# Designing a minibinder for a Campylobacter showae TonB-dependent receptor domain

The binder covers a sheet of β-strands and a few adjoining loop residues on a TonB-dependent receptor domain-containing protein from Campylobacter showae. The target sequence may be just one domain of that protein.

Target: MSFFSRQNVFDKLILSQSYAYVNATIKKGDNAGKEVPYVSKHKFIFGADYEIVSDLHLFADYKFYSKKKDLNYDDISSRSIVDVGVSYKFKNGFGITGGVKNLFNKKYYDYQGKNSQTGIYEYSPANERNYYVEFKYTY

Starting binder, 69 residues in two helices: DEDDEREEREAEEFLRRMKRLFDALFRALLREARRRGDREAIRNIRRQYAKQQETFRINEEAMRESFRQ

Co-folded model of the target and the binder:
Amino acid sequence: MSFFSRQNVFDKLILSQSYAYVNATIKKGDNAGKEVPYVSKHKFIFGADYEIVSDLHLFADYKFYSKKKDLNYDDISSRSIVDVGVSYKFKNGFGITGGVKNLFNKKYYDYQGKNSQTGIYEYSPANERNYYVEFKYTY
Amino acid sequence: DEDDEREEREAEEFLRRMKRLFDALFRALLREARRRGDREAIRNIRRQYAKQQETFRINEEAMRESFRQ
């Protein structure tokens, strides 16, 4: 189930909102009826795009992912991530976008698992705050 | 159960936080439009604020329905 909305508040401001729900369950085997590991059931994305001056845009995304399960059905915590960026389009069709992903450096894990010998959890961290530049051409 | 209740509470807190941010944004936009005396902007911003509030209501209902299954 999913919903999406985009609204132009005035000439220069666009807001977007979306929600997605996924209920994935295992159908057969010893784990039948359990949720599929590593899937967040709930996802919200809120976006804003502001045209500062002609062809120059400032944008932000605020994303929420609900908790998910690891292979031992222990919780991998929920997370909220903020990305921000700036984009500019030149009249010749060339464009440049630059920004910061995970602006607040939220710590979270892509993977976790319990070591069967020690009983201690081991973790693979997700991306920390990072910076990017993207070049695009449209004609 | 307790895990489902915590997950719902976290999702609701996120939505409540976002609603507060958007309410503050629209209040600031209206304040500036009123300061300028721009009646067309005031009318449009009010319309868009009402649409944003309805969208939050729909998303909140969809999320709550997902927890009831």
């Amino acid at each position: 189930m999913s919903f999406f909305s985009r609204q132009n508040v005035f000439d220069k401001l666009i807001l977007s909102q979306s929600y997605a729900y996924v209920n994935a369950t295992i159908k057969k085997g010893d784990n039948a009826g359990k949720e599929v590991p590593y899937v967040s059931k709930h996802k919200f994305i809120f976006g804003a795009d502001y045209e500062i001056v002609s062809d120059l845009h400032l944008f932000a995304d605020y994303k929420f992912y609900s908790k998910k399960k690891d292979l031992n059905y222990d919780d991998i915590s929920s997370r909220s991530i903020v990305d921000v960026g700036v984009s500019y389009k030149f009249k010749n069709g060339f464009g440049i976008t630059g920004g910061v992903k995970n602006l607040f450096n939220k710590k979270y894990y892509d993977y976790q698992g319990k070591n069967s010998q020690t009983g201690i959890y081991e973790y693979s961290p997700a991306n920390e705050r990072n910076y990017y530049v993207e070049f695009k051409y449209t004609y | 159960d307790e895990d489902d209740e915590r997950e719902e509470r976290e999702a609701e807190e996120f939505l409540r936080r976002m609603k507060r941010l958007f309410d503050a944004l629209f209040r600031a936009l209206l304040r500036e439009a009123r300061r300028r005396g721009d009646r067309e902007a005031i009318r449009n911003i009010r319309r868009q604020y009402a649409k944003q509030q309805e969208t939050f209501r729909i998303n909140e209902e969809a999320m709550r329905e997902s927890f009831r299954q």

All structures and binding outcomes here are computed, and none has been measured. Each design changes the binder and is compared with the baseline, the best sequence so far.

## Phe14→Ile + Gln52→Leu

This design trims a ring in helix 1 and removes an amide from helix 2. The starting binder has no reliable pose, so the old contacts are unknown. With these changes, the complex is predicted to form less readily. The pose stays uncertain, leaving no contacts to explain why.

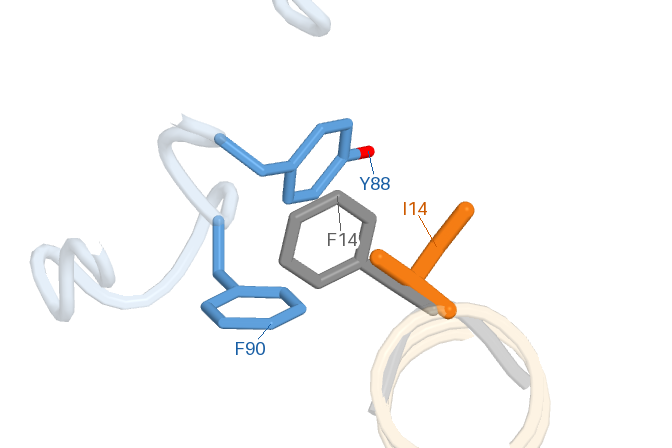
Phe14→Ile near target Tyr88 and Phe90, with the old binder laid onto the new pose, the old side chain gray, the new one orange and target residues blue. In every panel, a dashed line is a polar contact in that particular model; the discussion ignores those that don't recur across predictions.

## Phe56→Leu + Ile58→Met

Both changes swap hydrophobic residues in helix 2, where the old contacts are again unknown. Predicted affinity stays about level with the baseline. Leu56 rests on target Phe46 and Met58 on target Phe3, but these plausible pairings bring no clear gain, and neither is kept.

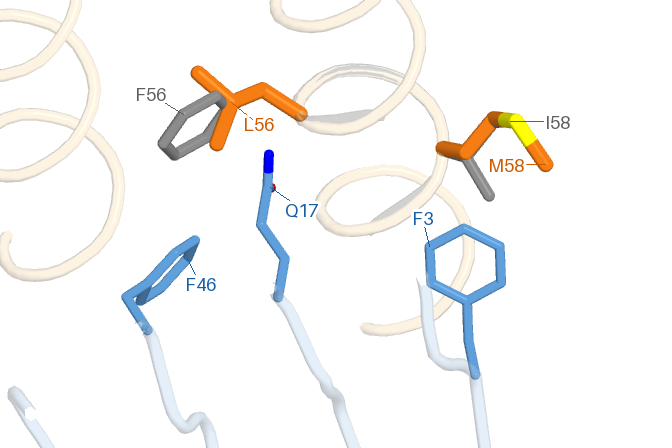
Phe56→Leu + Ile58→Met with target Phe3, Gln17 and Phe46.

## Phe14→Leu + Leu21→Gln

Helix 1 loses a ring and gains a polar group, at positions with no established contacts. After these changes, computed affinity is lower. No dependable pose emerges, so the cause is unclear, and the starting binder remains the baseline.

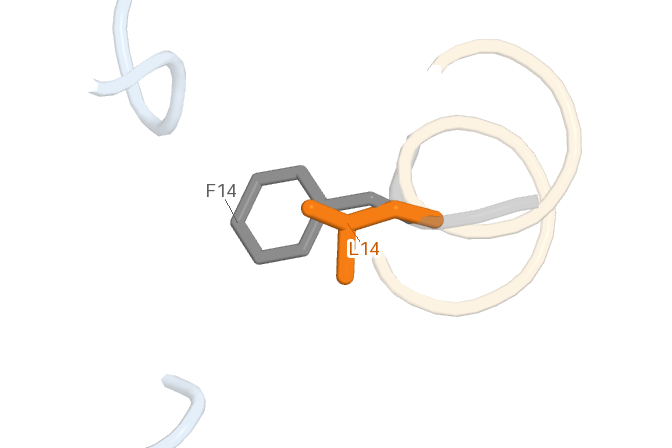
Phe14→Leu, with the old binder laid onto the new pose and no target residue close enough to draw.

## Asn44→Gln + Thr55→Asn

In helix 2, one amide is lengthened and another replaces a hydroxyl-bearing side chain. Neither old residue has known partners. In the model, the pair makes the binder far stickier toward the target.

Gln44 hydrogen-bonds to the backbone of target Val9. Asn55 lies against target Phe3 and Ser5 and hydrogen-bonds to the serine. These directional bonds may fix the helix along the strands, though the credit cannot be divided. This design becomes the baseline.

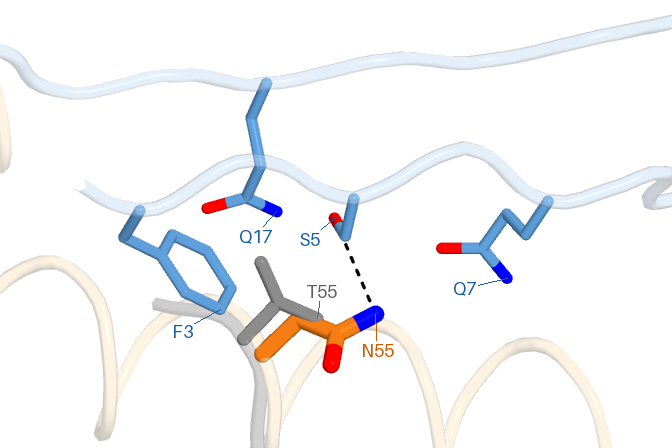
Thr55→Asn with target Phe3, Ser5, Gln7 and Gln17.

## Glu10→Asp + Leu15→Phe

In helix 1, Glu10 hydrogen-bonds to target Ser78, and Leu15 sits against target Phe44 and Phe46. The variant is predicted to be strongly affinity-reducing. Its pose is unreliable. The shorter acid may miss the serine, or the added ring may crowd the phenylalanines.

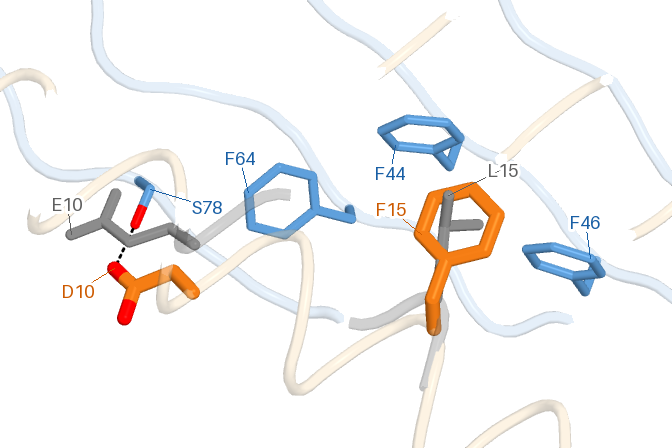
Glu10→Asp + Leu15→Phe with target Phe44, Phe46, Phe64 and Ser78.

## Asp3→Tyr + Glu65→Leu

Asp3, early in helix 1, forms a salt bridge with target Lys67, close to the like-charged target Asp75. Glu65, late in helix 2, touches target Met1. The model suggests that the changes greatly hinder recognition.

Tyr3 lies against Asp75 and makes a backbone hydrogen bond to Lys67, while Leu65 only grazes Met1. Binder Asn55 also stops packing against target Ser5. Losing the salt bridge may outweigh any relief from repulsion.

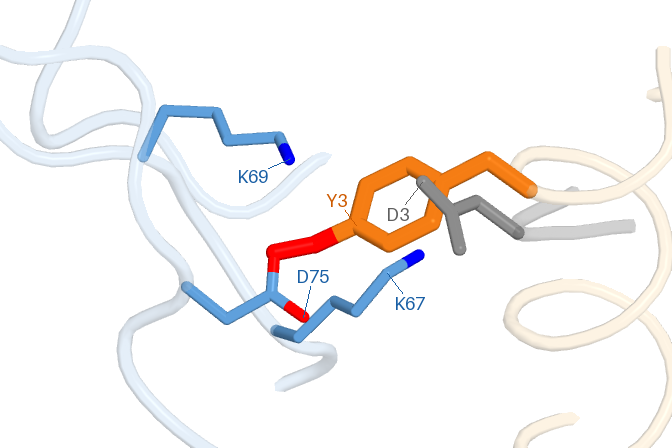
Asp3→Tyr with target Lys67, Lys69 and Asp75.

## Leu25→Phe + Met63→Leu

Leu25 in helix 1 contacts target Leu15, and Met63 in helix 2 contacts target Tyr19 and Phe44. With these changes, the complex is expected to form much less readily.

Phe25 moves to target Leu13, while Leu63 keeps both partners and adds target His42. Binder Phe14 loses target Lys63 and Ser80, and binder Arg17 loses its hydrogen bond to target Tyr62. The altered shapes may shift how helix 1 sits.

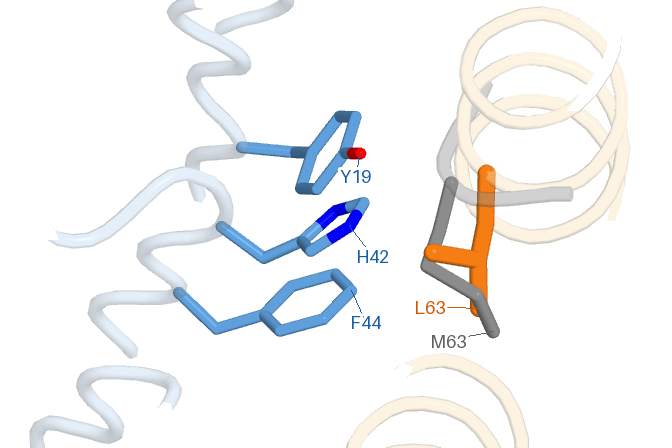
Met63→Leu with target Tyr19, His42 and Phe44.

## Glu7→His + Gln69→Arg

Glu7 in helix 1 hydrogen-bonds to target Ser66 and leans on it and target Lys67. Gln69, in the binder's tail, brushes target Met1 and Tyr21. Predicted affinity sinks far below the baseline. No trustworthy pose remains. An acid probably suits this lysine-bearing loop better than histidine, although Arg69 could contribute.

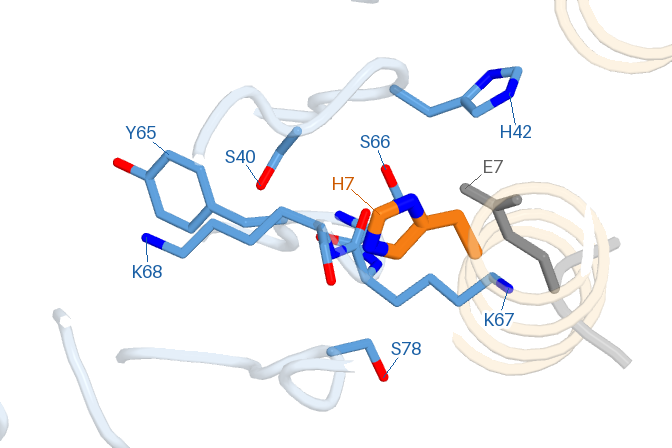
Glu7→His laid onto the earlier pose, with target residues including His42, Ser66, Lys67 and Ser78.

## Leu21→Arg + Phe22→Tyr

These helix 1 neighbours rest on target rings, Leu21 on Tyr62 and Phe22 on Phe46. After the changes, modelled affinity is much lower. The pose becomes uncertain, plausibly because a charge and a hydroxyl are costly to bury on a hydrophobic surface.

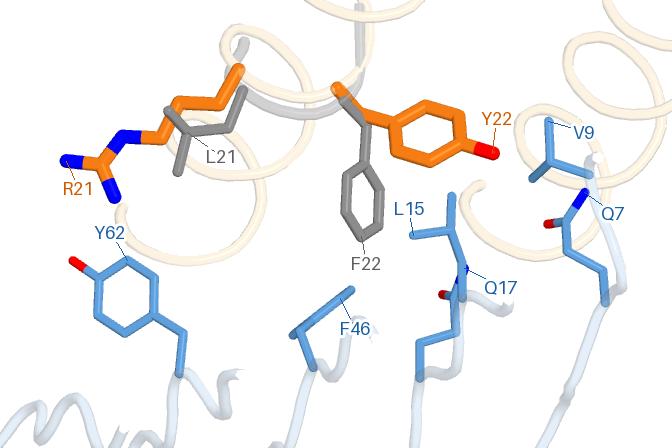
Leu21→Arg + Phe22→Tyr laid onto the earlier pose, with target residues including Leu15, Phe46 and Tyr62.

## Phe22→Thr + Met63→Leu

Phe22 contacts target Phe46, while Met63 spans target Tyr19 and Phe44. The pair renders the binder far less sticky in the prediction.

Thr22 has no lasting contact, and Leu63 touches only target His42. New hydrogen bonds from binder Gln52 and Asn55 to target Gln7 apparently cannot offset the lost packing. Leu63 has now accompanied two large losses, but never alone.

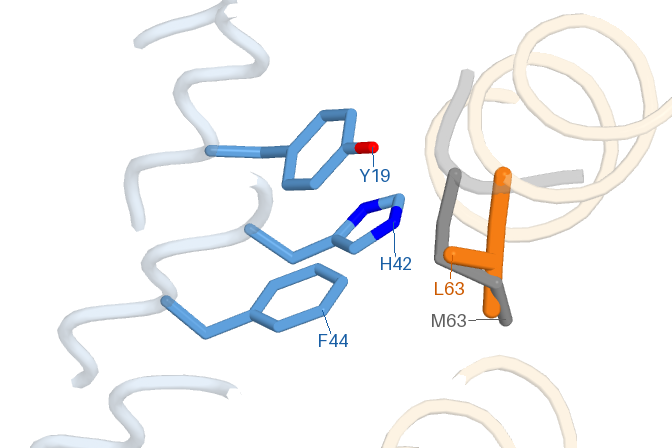
Met63→Leu with target Tyr19, His42 and Phe44.

## Ala41→Glu + Gln52→Asn

In helix 2, Ala41 has no consistent target contact, and Gln52 only skims target Gln7 and Gln17. The variant is computed to be affinity-enhancing.

Asn52 hydrogen-bonds to Gln7, while Glu41 still has no regular partner. Binder Ala62 gains target Met1, and binder Gln48 loses target Asn8. The shorter amide seems better placed, though an indirect effect of Glu41 is possible. Both changes enter the baseline.

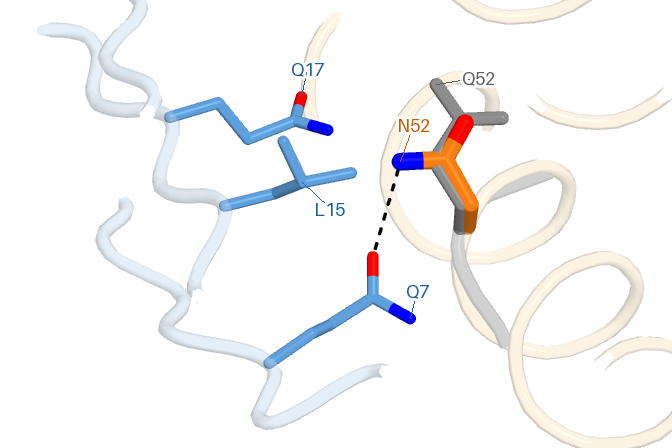
Gln52→Asn with target Gln7, Leu15 and Gln17.

## Glu10→Asn + Phe26→Met

Glu10 bonds to target Ser78, and Phe26, further along helix 1, covers target Val9 and Leu15. The model suggests that recognition suffers severely. The pose is no longer dependable. Like aspartate earlier, asparagine may be too short at position 10, and flexible methionine may replace the ring poorly.

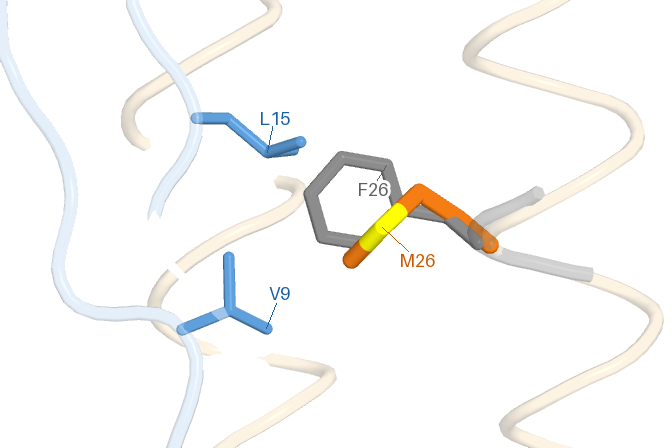
Phe26→Met laid onto the earlier pose, with target Val9 and Leu15.

## Phe14→Met + Leu29→Arg

Phe14 nestles among target Phe44, Phe46, Tyr62 and Phe64. Leu29, also in helix 1, touches target Phe10. With these changes, the complex is predicted to form far less readily. The model finds no convincing pose. Methionine may fill the aromatic cluster poorly, and arginine puts charge at a nonpolar contact.

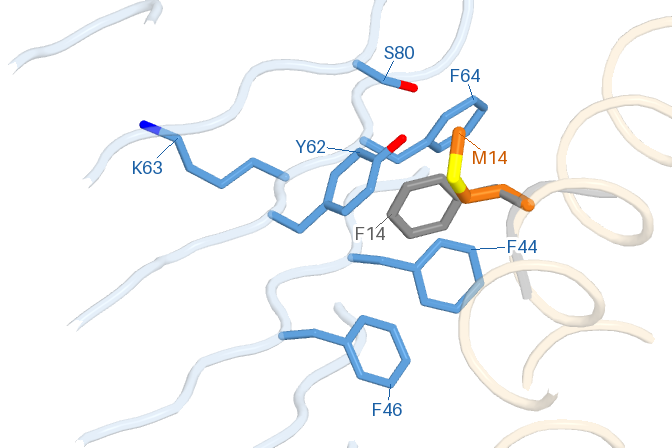
Phe14→Met laid onto the earlier pose, with target residues including Phe44, Phe46, Tyr62 and Phe64.

## Asp3→Gln + Phe26→Asn

Asp3 pairs with target Lys67, and Phe26 lies over target Val9 and Leu15. Expected affinity falls far below the baseline. The binder adopts a different pose, with Gln3 just reaching target Lys91 and Asn26 grazing target Tyr131. Removing both a salt bridge and a hydrophobic anchor probably unseats helix 1.

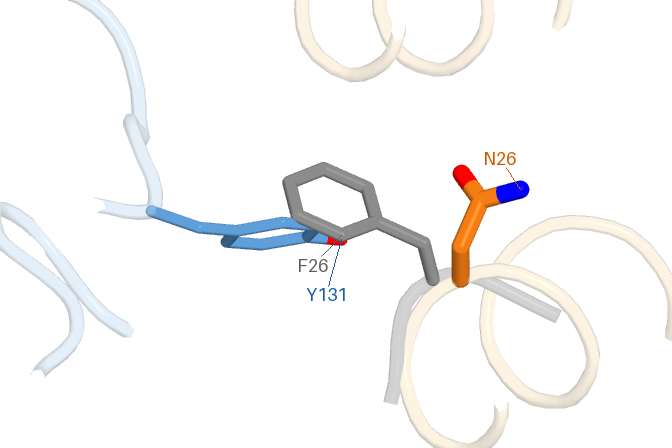
Phe26→Asn near target Tyr131, with the old binder laid onto the new pose.

## Phe14→His + Ala62→His

Phe14 occupies the target's aromatic cluster, and Ala62 in helix 2 meets target Met1 and Tyr19. After these changes, predicted affinity is much lower.

His14 hydrogen-bonds to target Tyr62 and touches target Phe64, but leaves target Phe44 and Phe46. His62 keeps alanine's partners. Binder Leu21 and Asn59 also lose packing against target rings. A smaller, polar ring seems a poor fit for the cluster, although the bulk of His62 may matter too.

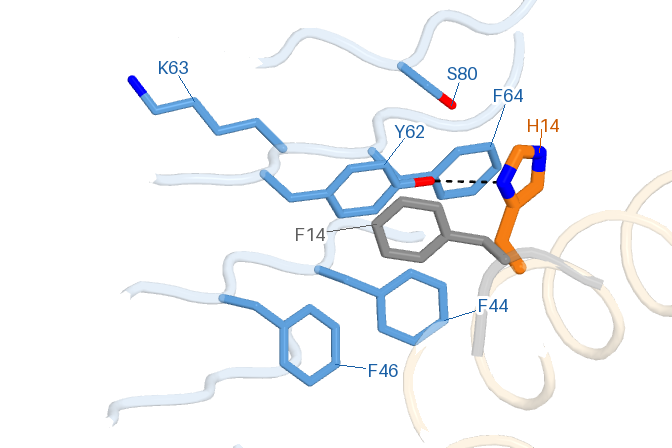
Phe14→His with target residues including Phe44, Phe46, Tyr62 and Phe64.

## Asp3→Tyr + Phe67→Asn

Asp3 supplies the salt bridge to target Lys67, and Phe67, at the end of helix 2, rests on target His42. In the model, the changes leave the binder less sticky.

Tyr3 contacts target Asp75, Asn67 hydrogen-bonds to His42, and binder Ser66 stops packing against target Tyr19. The new contacts probably do not repay the lost salt bridge and ring packing, so the baseline stands.

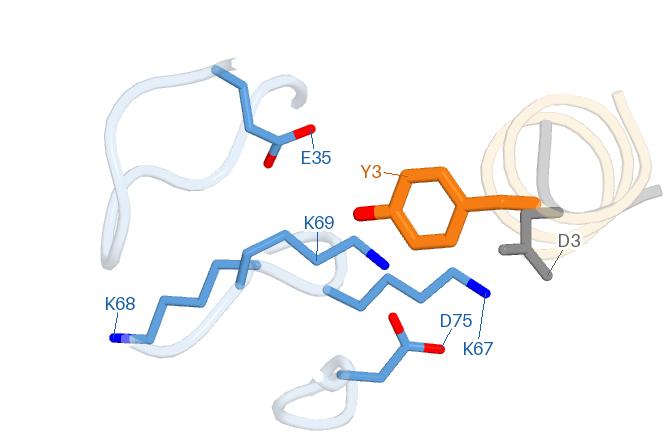
Asp3→Tyr with target residues including Lys67, Lys69 and Asp75.

## The best design and what the target favors

The best design carries Ala41→Glu + Asn44→Gln + Gln52→Asn + Thr55→Asn. It is predicted to bind far better than the start, with a confidently modelled interface.

Its sequence: DEDDEREEREAEEFLRRMKRLFDALFRALLREARRRGDREEIRQIRRQYAKNQENFRINEEAMRESFRQ

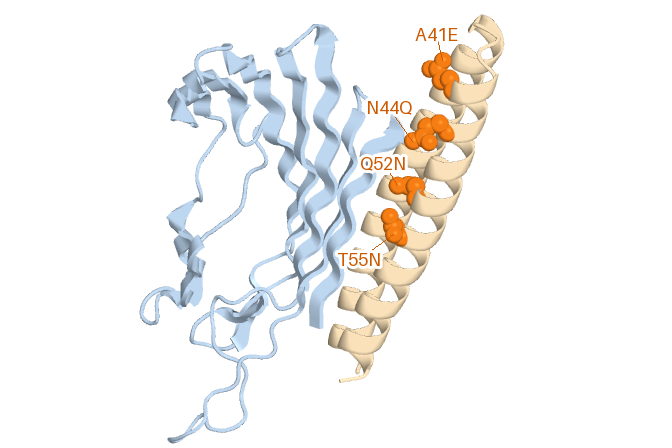
The whole final complex, with the target pale blue, the binder pale orange and side chains that differ from the start as orange spheres.

The predictions favor a hydrophobic face on helix 1. Binder Phe14 fills the cluster of target Phe44, Phe46, Tyr62 and Phe64, supported by binder Leu15, Met18, Leu21 and Phe22. Binder Leu25, Phe26 and Leu29 cover target Val9, Phe10 and Leu15. Near the helix's start, acids are favored: Asp3 for target Lys67, Glu7 for target Ser66 and Glu10 for target Ser78.

On helix 2, the predictions favor amides of suitable reach. Binder Gln44 bonds to the target's Val9 backbone, Gln48 and Asn52 to its Gln7, Asn55 to its Ser5 and Asn59 to its Gln17. Binder Met63 and Phe67 add packing against target Tyr19, Phe44 and His42.

Because every change came in a pair, single-position preferences remain inferences. The predictions argue against replacing Phe14, adding polarity or bulk to the hydrophobic face, shortening or neutralizing those acids, and trading ring packing for a hydrogen bond.